Client: The target is a methyltransferase domain-containing protein from Actinomycetota.

Target sequence: MAETEGTRTFAVAGTTYDSFMGRYSVPLAALFADAAGVTTGRQAVDVGCGPGALTTVLVERLGADAVLACDPSPSFVQECSARLPGVAVREGRAEELPFADDVADLALAQLVLHFVSDAHRAAQEMARVVRPGGTVAACVWDFANGM

Starting antibody Fv: VH: QVQLQESGAELVRPGASVKLSCKASGYSFTRSIINWVKQRPGQGLEWIGNILKLIDDTNYNQKFKDKATLTVDKSSNTAYIQLSSPTSEDSAVYYCTRFSSSTFYWGQGTTLTVSA VL: DIQLTQSPALMSASPGEKVTMTCSASSSVRYIYWYQQKPRSSPKPWIYLTSKLASGVPARFSGSGSGTSYSLTISSMEAEDAATYYCQQFFLDILTFGGGTKLELK

Structure prediction before any mutation:
């Protein structure tokens, strides 16, 4: 069963949208990991890892060899992999993940699914890479007024 | 507790294929990126290549592409480097290393001596 | 790809002296890792992500830099700091090492 969490707690009044995004992505990663059930002994795929905010949290909790990551941006792949050399970070779209079936217990997409061209295909790919009984989770923006 | 255990020192004749091993307890090598590094006596560190068996991804330094073959055996949880046609240039200490949390952990090194 | 050049190859310092050694990259890199190696030992992680000290590393060590120019600094040399120091970077699954700076006690 896919688990998706949109959070209205981050729709606060900010002075700029760019400043708001930067201030909340790192604290959000820890909350998202908690909600998704990221606990010792599990293995995770970070879908759309960016520069590695969530990836770093996953490595801290699970160890680098329990984490796979991907992003369609070559520059983010470079940044994330340089920051976390023990994590296999690969170029790939959420709609076509560069990983085999059943490689992980969790597939996580923090603030990514708004930007994919086919969210249903992305969800199918996240389910494909997760073992039966595993968790697929996404954290999405709530663009409702509360800023 | 991460412990990398490498095979013992080797003395081989030129041309005799040699296979060095690196084993760890407490985690799966098939899911770890395992790097191999060469250091000749009194010289610096040279990256040979790495392997991640989980996704069948192997990368080689071009210098070592025709010299070294990296494998991981899942059943014994052991990473190997095989050196083809060793010469005196291959006499060195060979390290395996992997990243965990915030840093790289290194084995103790295996000394290979290729005799004339 | 990326080459790392360490300078100087060899240096000496007396106890109490400030020591600075450099690592220059042929093109821009994100982060530099530093290792300390003593004779007959494997390299030990020393500085990661350019400026963060590995566990157990004395506070007299620091790392800095960005782009193509990075350095390791010892604020006050101690005898135990005599070793060879290597810089390293990681780019698209490739590890690259500098040639090393051998630091001797004067």
């Amino acid at each position: 069963m896919a688990e998706t969490e949109g959070t209205r707690t981050f729709a606060v009044a900010g002075t700029t949208y760019d400043s708001f995004m930067g201030r909340y992505s790192v604290p959000l990663a820890a909350l998202f990991a908690d909600a998704a059930g990221v606990t010792t002994g599990r293995q995770a795929v970070d879908v759309g890892c960016g520069p590695g905010a969530l990836t770093t949290v996953l490595v801290e909790r699970l160890g680098a060899d329990a984490v796979l990551a991907c992003d369609p941006s070559p520059s983010f792949v470079q940044e994330c992999s340089a920051r976390l050399p023990g994590v296999a970070v690969r170029e790939g779209r959420a709609e076509e993940l560069p990983f085999a079936d059943d490689v992980a217990d969790l597939a996580l997409a923090q603030l990514v699914l708004h930007f994919v061209s086919d969210a249903h295909r992305a969800a199918q790919e996240m389910a494909r890479v997760v073992r039966p009984g595993g968790t697929v989770a996404a954290c999405v923006w709530d663009f409702a007024n509360g800023m | 507790q991460v412990q990398l255990q490498e095979s013992g020192a080797e003395l081989v004749r030129p041309g005799a294929s040699v296979k060095l091993s690196c084993k760890a307890s407490g985690y799966s090598f098939t899911r770890s990126i395992i790097n191999w590094v060469k250091q000749r006596p009194g010289q610096g560190l040279e990256w040979i290549g790495n392997i991640l068996k989980l996704i069948d991804d192997t990368n080689y330094n071009q210098k070592f592409k025709d010299k070294a073959t990296l494998t991981v055996d899942k059943s014994s949880n052991t990473a190997y480097i095989q050196l083809s046609s060793p010469t005196s240039e291959d006499s060195a200490v060979y390290y395996c290393t992997r990243f965990s949390s915030s840093t790289f952990y290194w084995g103790q090194g295996t000394t290979l001596t290729v005799s004339a | 790809d990326i080459q790392l050049t360490q300078s100087p190859a060899l240096m000496s310092a007396s106890p109490g002296e400030k020591v600075t050694m450099t690592c220059s990259a042929s093109s821009s890199v994100r982060y530099i890792y530093w290792y300390q190696q003593k004779p007959r030992s494997s390299p030990k992680p020393w500085i990661y992500l350019t400026s963060k000290l590995a566990s157990g590393v004395p506070a007299r060590f620091s790392g800095s830099g960005s782009g193509t120019s990075y350095s390791l600094t010892i604020s006050s040399m101690e005898a135990e700091d005599a070793a060879t120091y290597y810089c390293q970077q990681f780019f698209l699954d490739i590890l690259t090492f500098g040639g090393g700076t051998k630091l001797e006690l004067k």

Consultant: The structures here are modeled, so every effect on binding is a prediction rather than a measurement.

Client: Numbering each chain sequentially, what do heavy-chain F104D and light-chain F90G do?

Consultant: Predicted binding is much weaker. These phenylalanines, in CDR-H3 and CDR-L3, both rest against target P85, and the light-chain ring also meets target S81. The mutant has no reliable pose, plausibly because aspartate and glycine strip away the proline's nonpolar cover.

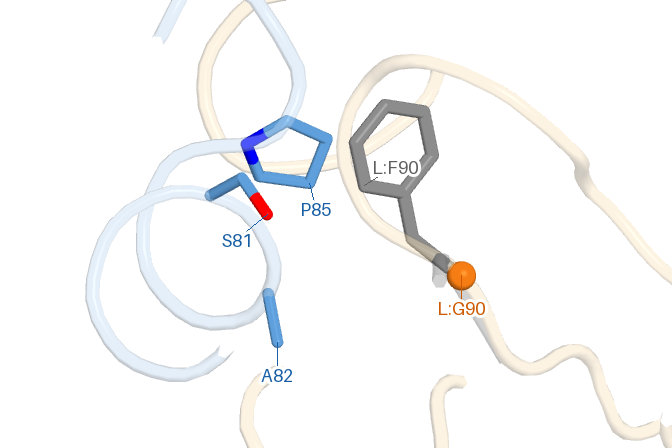
Light-chain F90G overlaid on the baseline pose, with the old side chain gray, the new residue orange and target S81, A82 and P85 blue. Only one of the repeated predictions is pictured each time, with dashes for its possible hydrogen bonds; a bond that most other predictions lack is treated as absent in the text.

Client: What about heavy-chain R31S and D57Y?

Consultant: They make predicted binding far weaker. In CDR-H1, R31 hydrogen-bonds to target Q43 and the V103 backbone, while D57 in CDR-H2 forms a salt bridge with target R90. Serine lacks arginine's reach and tyrosine lacks aspartate's charge, which may be why no convincing complex emerges.

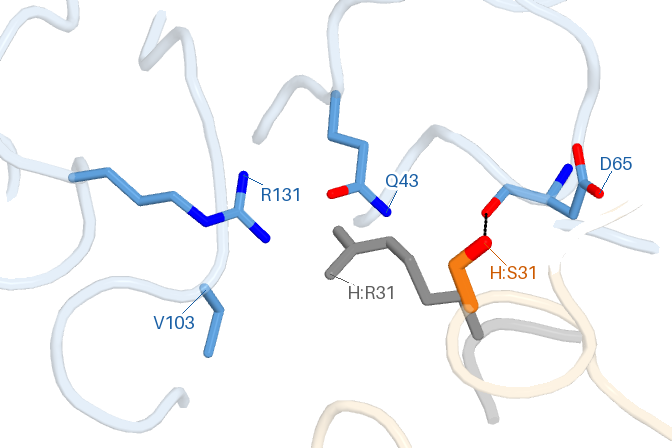
Heavy-chain R31S with target Q43, D65, V103 and R131.

Client: And heavy-chain I33V, F99L and S101F with light-chain F90D?

Consultant: Predicted binding is much weaker, and the pose is uncertain. In the baseline, heavy-chain I33 touches target G86 and A88, heavy-chain F99 covers target A64 and L84 through G86, and heavy-chain S101 only grazes the surface. Putting light-chain D90's charge beside target P85 could be costly, but its effect isn't isolated.

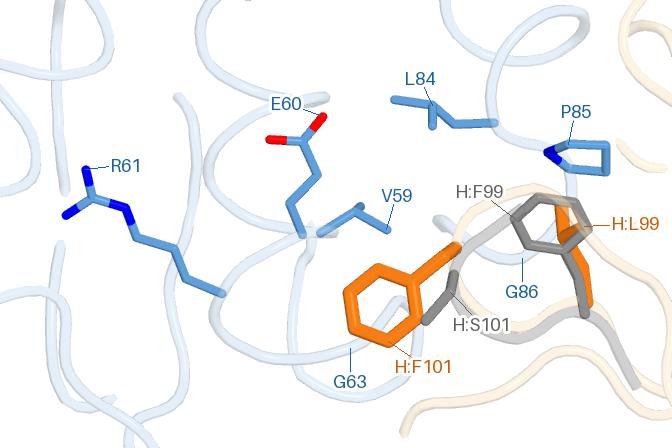
Heavy-chain F99L and S101F overlaid on the baseline pose, near target V59, L84, P85 and G86.

Client: How does heavy-chain D57E with light-chain F91L fare?

Consultant: Predicted binding is stronger, and this becomes the baseline. Glutamate keeps the salt bridge to target R90 and now also lies against that residue, perhaps thanks to its extra length. In CDR-L3, leucine preserves phenylalanine's contact with target Q78, which light-chain R30 now touches too. Either substitution could be responsible.

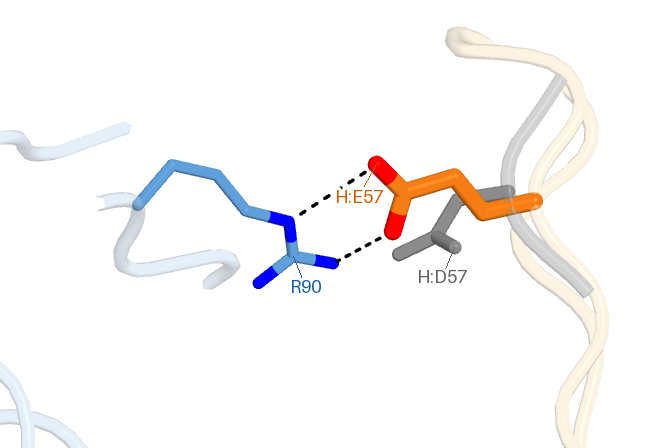
Heavy-chain D57E beside target R90.

Client: What happens with heavy-chain R31Y and light-chain Y33I?

Consultant: The mutant has far weaker predicted binding. The baseline arginine hydrogen-bonds to target Q43 and the backbones of D65 and V103. The CDR-L1 tyrosine bonds to the target's A82 backbone and touches P85. Isoleucine's side chain cannot hydrogen-bond, a possible cause, though the new contacts can't be placed reliably.

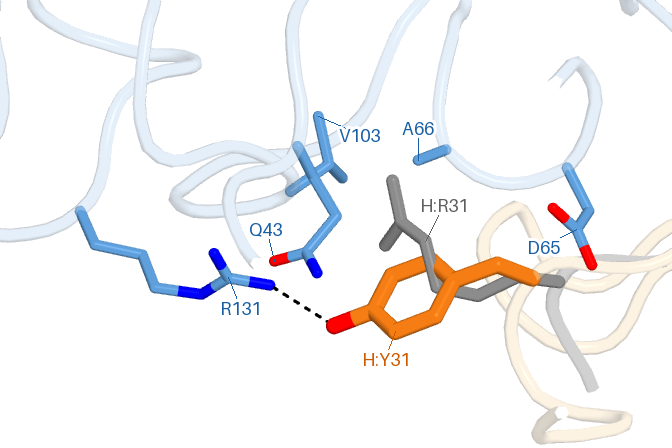
Heavy-chain R31Y with target Q43, D65 and V103.

Client: Suppose heavy-chain R31I accompanies light-chain Y33N, F90R and D93S?

Consultant: Predicted binding comes out much weaker. Heavy-chain I31 touches target Q43, D65 and L68 but loses arginine's hydrogen bonds. In the light chain, N33 makes no lasting contact, and S93 gives up a salt bridge to target R90. These losses apparently outweigh light-chain R90's new bond to the target P85 backbone and added CDR-H1 contacts with target D65.

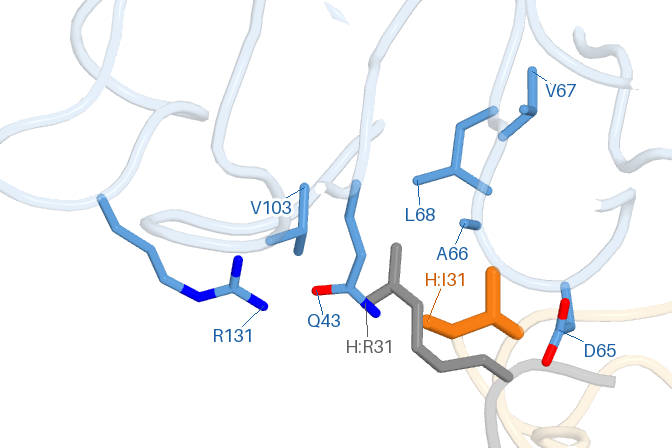
Heavy-chain R31I with target Q43, D65, L68 and V103.

Client: What do heavy-chain I33L and light-chain Y31H give?

Consultant: Weaker predicted binding. Leucine loses isoleucine's contact with target G86. In CDR-L1, the shorter histidine keeps neither tyrosine's hydrogen bond to target E79 nor its packing against A82 and R83. The antibody shifts, gaining some packing elsewhere but breaking heavy-chain R31's bonds to target Q43 and V103.

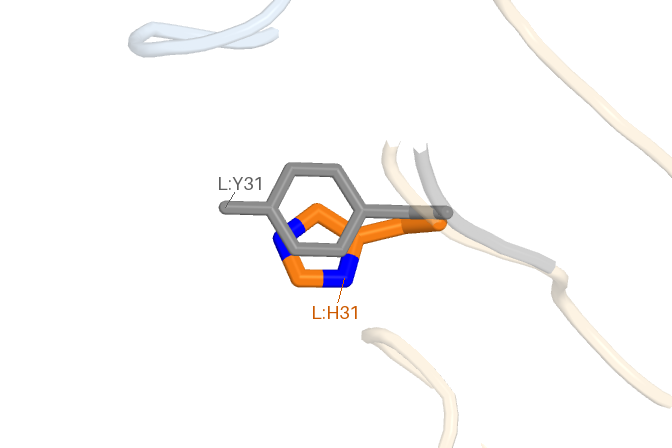
Light-chain Y31H, with the baseline overlaid on the mutant's pose and no target residue near enough to draw.

Client: How about heavy-chain L52V, K53I, L54R and S101N?

Consultant: Predicted binding is stronger, so all four enter the baseline. In CDR-H2, L54 touches only target L68, whereas R54 also lies along target D65 and A66 and hydrogen-bonds to the D65 and V67 backbones. Arginine's long, donor-rich side chain suits exposed carbonyls, and the other substituted positions make little or no contact.

Still, the gain may be shared, because the pose shifts. Heavy-chain R31 trades its bonds to target Q43 and V103 for a salt bridge with D65 and escapes the like charge of target R131. Heavy-chain I55 also meets target L68 and F99.

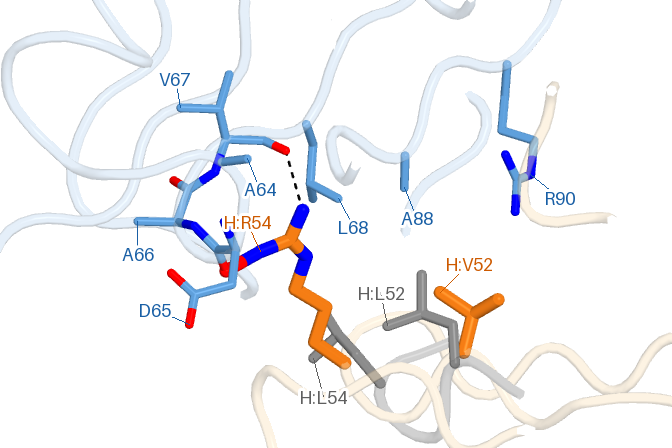
Heavy-chain L54R and L52V with target A64 through L68, A88 and R90.

Client: What follows from heavy-chain I55V and F99E with light-chain R30P and L92F?

Consultant: Predicted binding is far weaker, with no dependable pose. In the baseline, heavy-chain I55 sits against target L68 and F99, and heavy-chain F99 covers target P85 and G86. Light-chain R30 touches target A82, while light-chain L92 fits against target V77 and S81. A buried glutamate, a loop-constraining proline or a crowded phenylalanine could each be to blame.

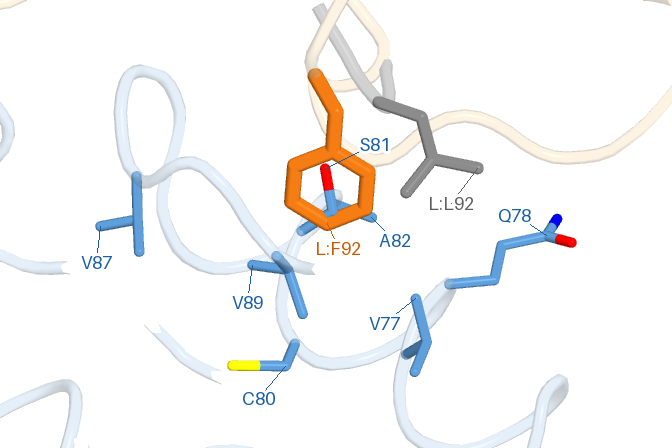
Light-chain L92F overlaid on the baseline pose, near target V77, Q78, S81 and V89.

Client: And heavy-chain T30S with light-chain F90L?

Consultant: This pair makes predicted binding stronger and joins the baseline. Neither threonine nor serine holds a target contact. Leucine keeps the ring's nonpolar contact with target P85 but drops G86, and heavy-chain R54 moves a backbone hydrogen bond from target V67 to A66. These contacts don't clearly explain the gain.

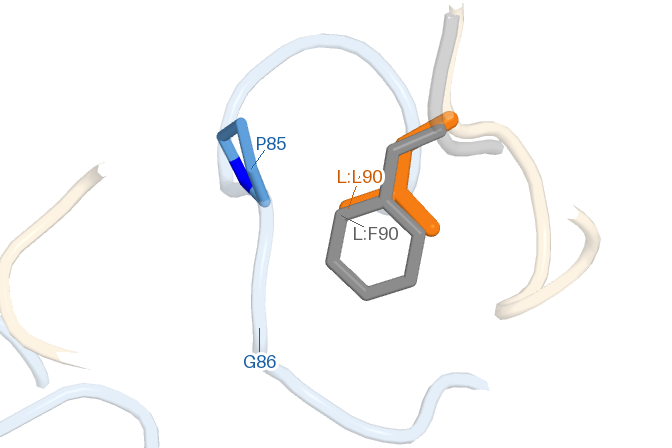
Light-chain F90L beside target P85 and G86.

Client: What about heavy-chain I53L, R54Q and F99L with light-chain R30Y?

Consultant: Predicted binding is about the same, so the baseline stays. Heavy-chain Q54 replaces arginine's backbone bonds with one to target Q43 and still touches L68, while heavy-chain position 53 remains uninvolved. Heavy-chain L99 keeps target P85 but loses G86, and light-chain Y30 reaches target R83 as well as A82. Gains and losses may cancel.

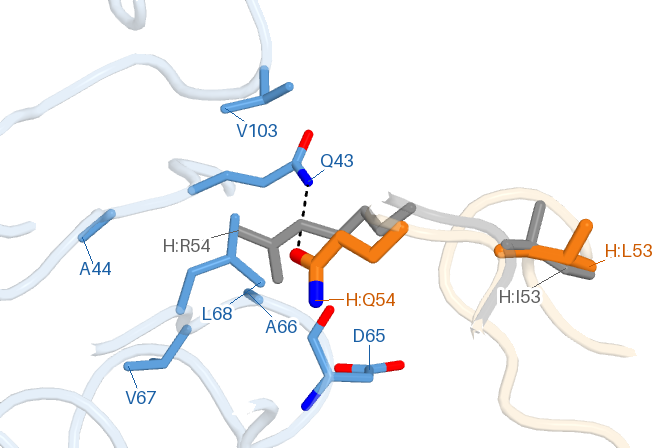
Heavy-chain R54Q and I53L with target Q43, D65, A66 and L68.

Client: What is the effect of heavy-chain T58I and S100Y?

Consultant: They leave predicted binding essentially unchanged, and neither is kept. Position 58 in CDR-H2 has no stable contact either way. In CDR-H3, tyrosine only brushes target D65, where serine has no partner. Heavy-chain Y27 gains packing and a hydrogen bond with target D65, without evident benefit.

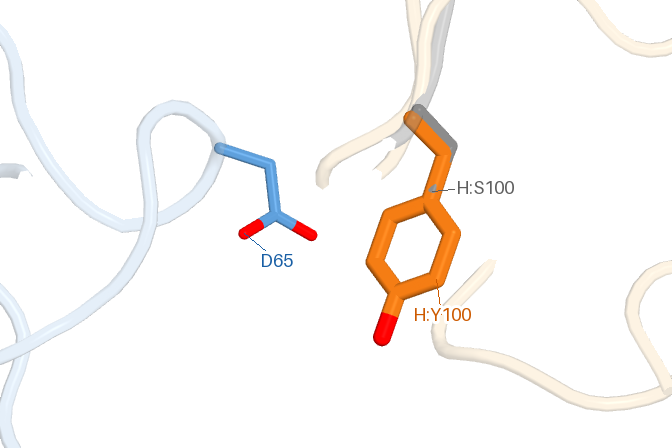
Heavy-chain S100Y near target D65.

Client: How do heavy-chain V52D and N59E fare with light-chain L92F and D93Q?

Consultant: Predicted binding is much weaker, and the mutant can't be placed with confidence. Both original CDR-H2 residues merely skim target R90, whereas light-chain D93 forms a salt bridge with it that neutral glutamine cannot. Phenylalanine may also crowd target V77 and S81, disturbing the backbone hydrogen bond from light-chain position 92 to that serine.

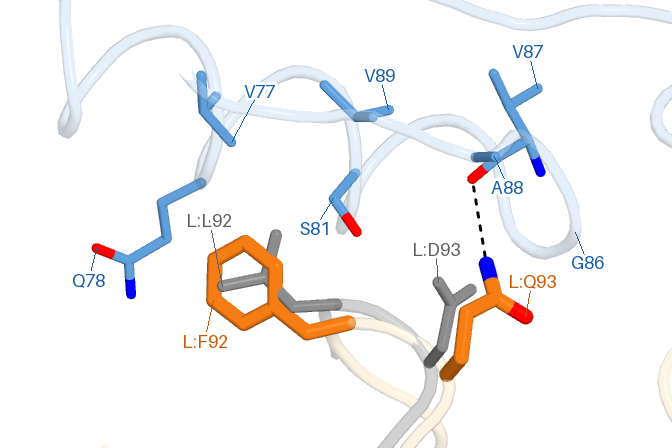
Light-chain L92F and D93Q with target V77, S81, A88 and V89.

Client: And heavy-chain N59S with light-chain L91I?

Consultant: Predicted binding holds roughly level, so the baseline stands. Serine loses a glancing contact with target R90. Leucine touches target Q78, S81 and A82, while isoleucine keeps only A82, suggesting that some of this CDR-L3 packing is dispensable.

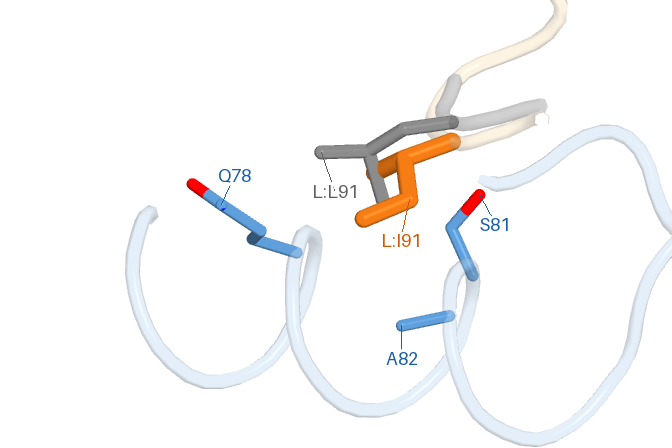
Light-chain L91I with target Q78, S81 and A82.

Client: Which design is best overall?

Consultant: The one carrying heavy-chain T30S, L52V, K53I, L54R, D57E and S101N with light-chain F90L and F91L. Its predicted binding is much stronger than the starting antibody's, and its interface is modeled with confidence.

Final sequence: VH: QVQLQESGAELVRPGASVKLSCKASGYSFSRSIINWVKQRPGQGLEWIGNIVIRIDETNYNQKFKDKATLTVDKSSNTAYIQLSSPTSEDSAVYYCTRFSNSTFYWGQGTTLTVSA VL: DIQLTQSPALMSASPGEKVTMTCSASSSVRYIYWYQQKPRSSPKPWIYLTSKLASGVPARFSGSGSGTSYSLTISSMEAEDAATYYCQQLLLDILTFGGGTKLELK

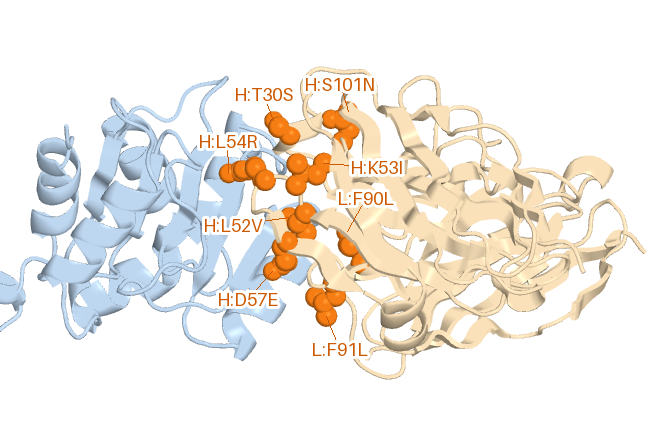
The final complex, with the target pale blue, the antibody pale orange and substituted side chains as orange spheres.

Client: What does this target want from a binder?

Consultant: The predictions favor uncharged, largely nonpolar cover over target P85, from heavy-chain F99 and light-chain Y31 and L90. They favor acidic partners for target R90, from heavy-chain E57 and light-chain D93. Around target Q43, D65 and A66, they favor long hydrogen-bond donors at heavy-chain 31 and 54. Aliphatic side chains complete the interface, with heavy-chain I55 against target L68 and light-chain L91 and L92 along the target helix from V77 to A82.

Since the substitutions come in groups, the cautions are inferences. The predictions lean against charge or glycine facing target P85, phenylalanine at light-chain 92, and giving up heavy-chain R31 or light-chain Y31, Y33 or D93.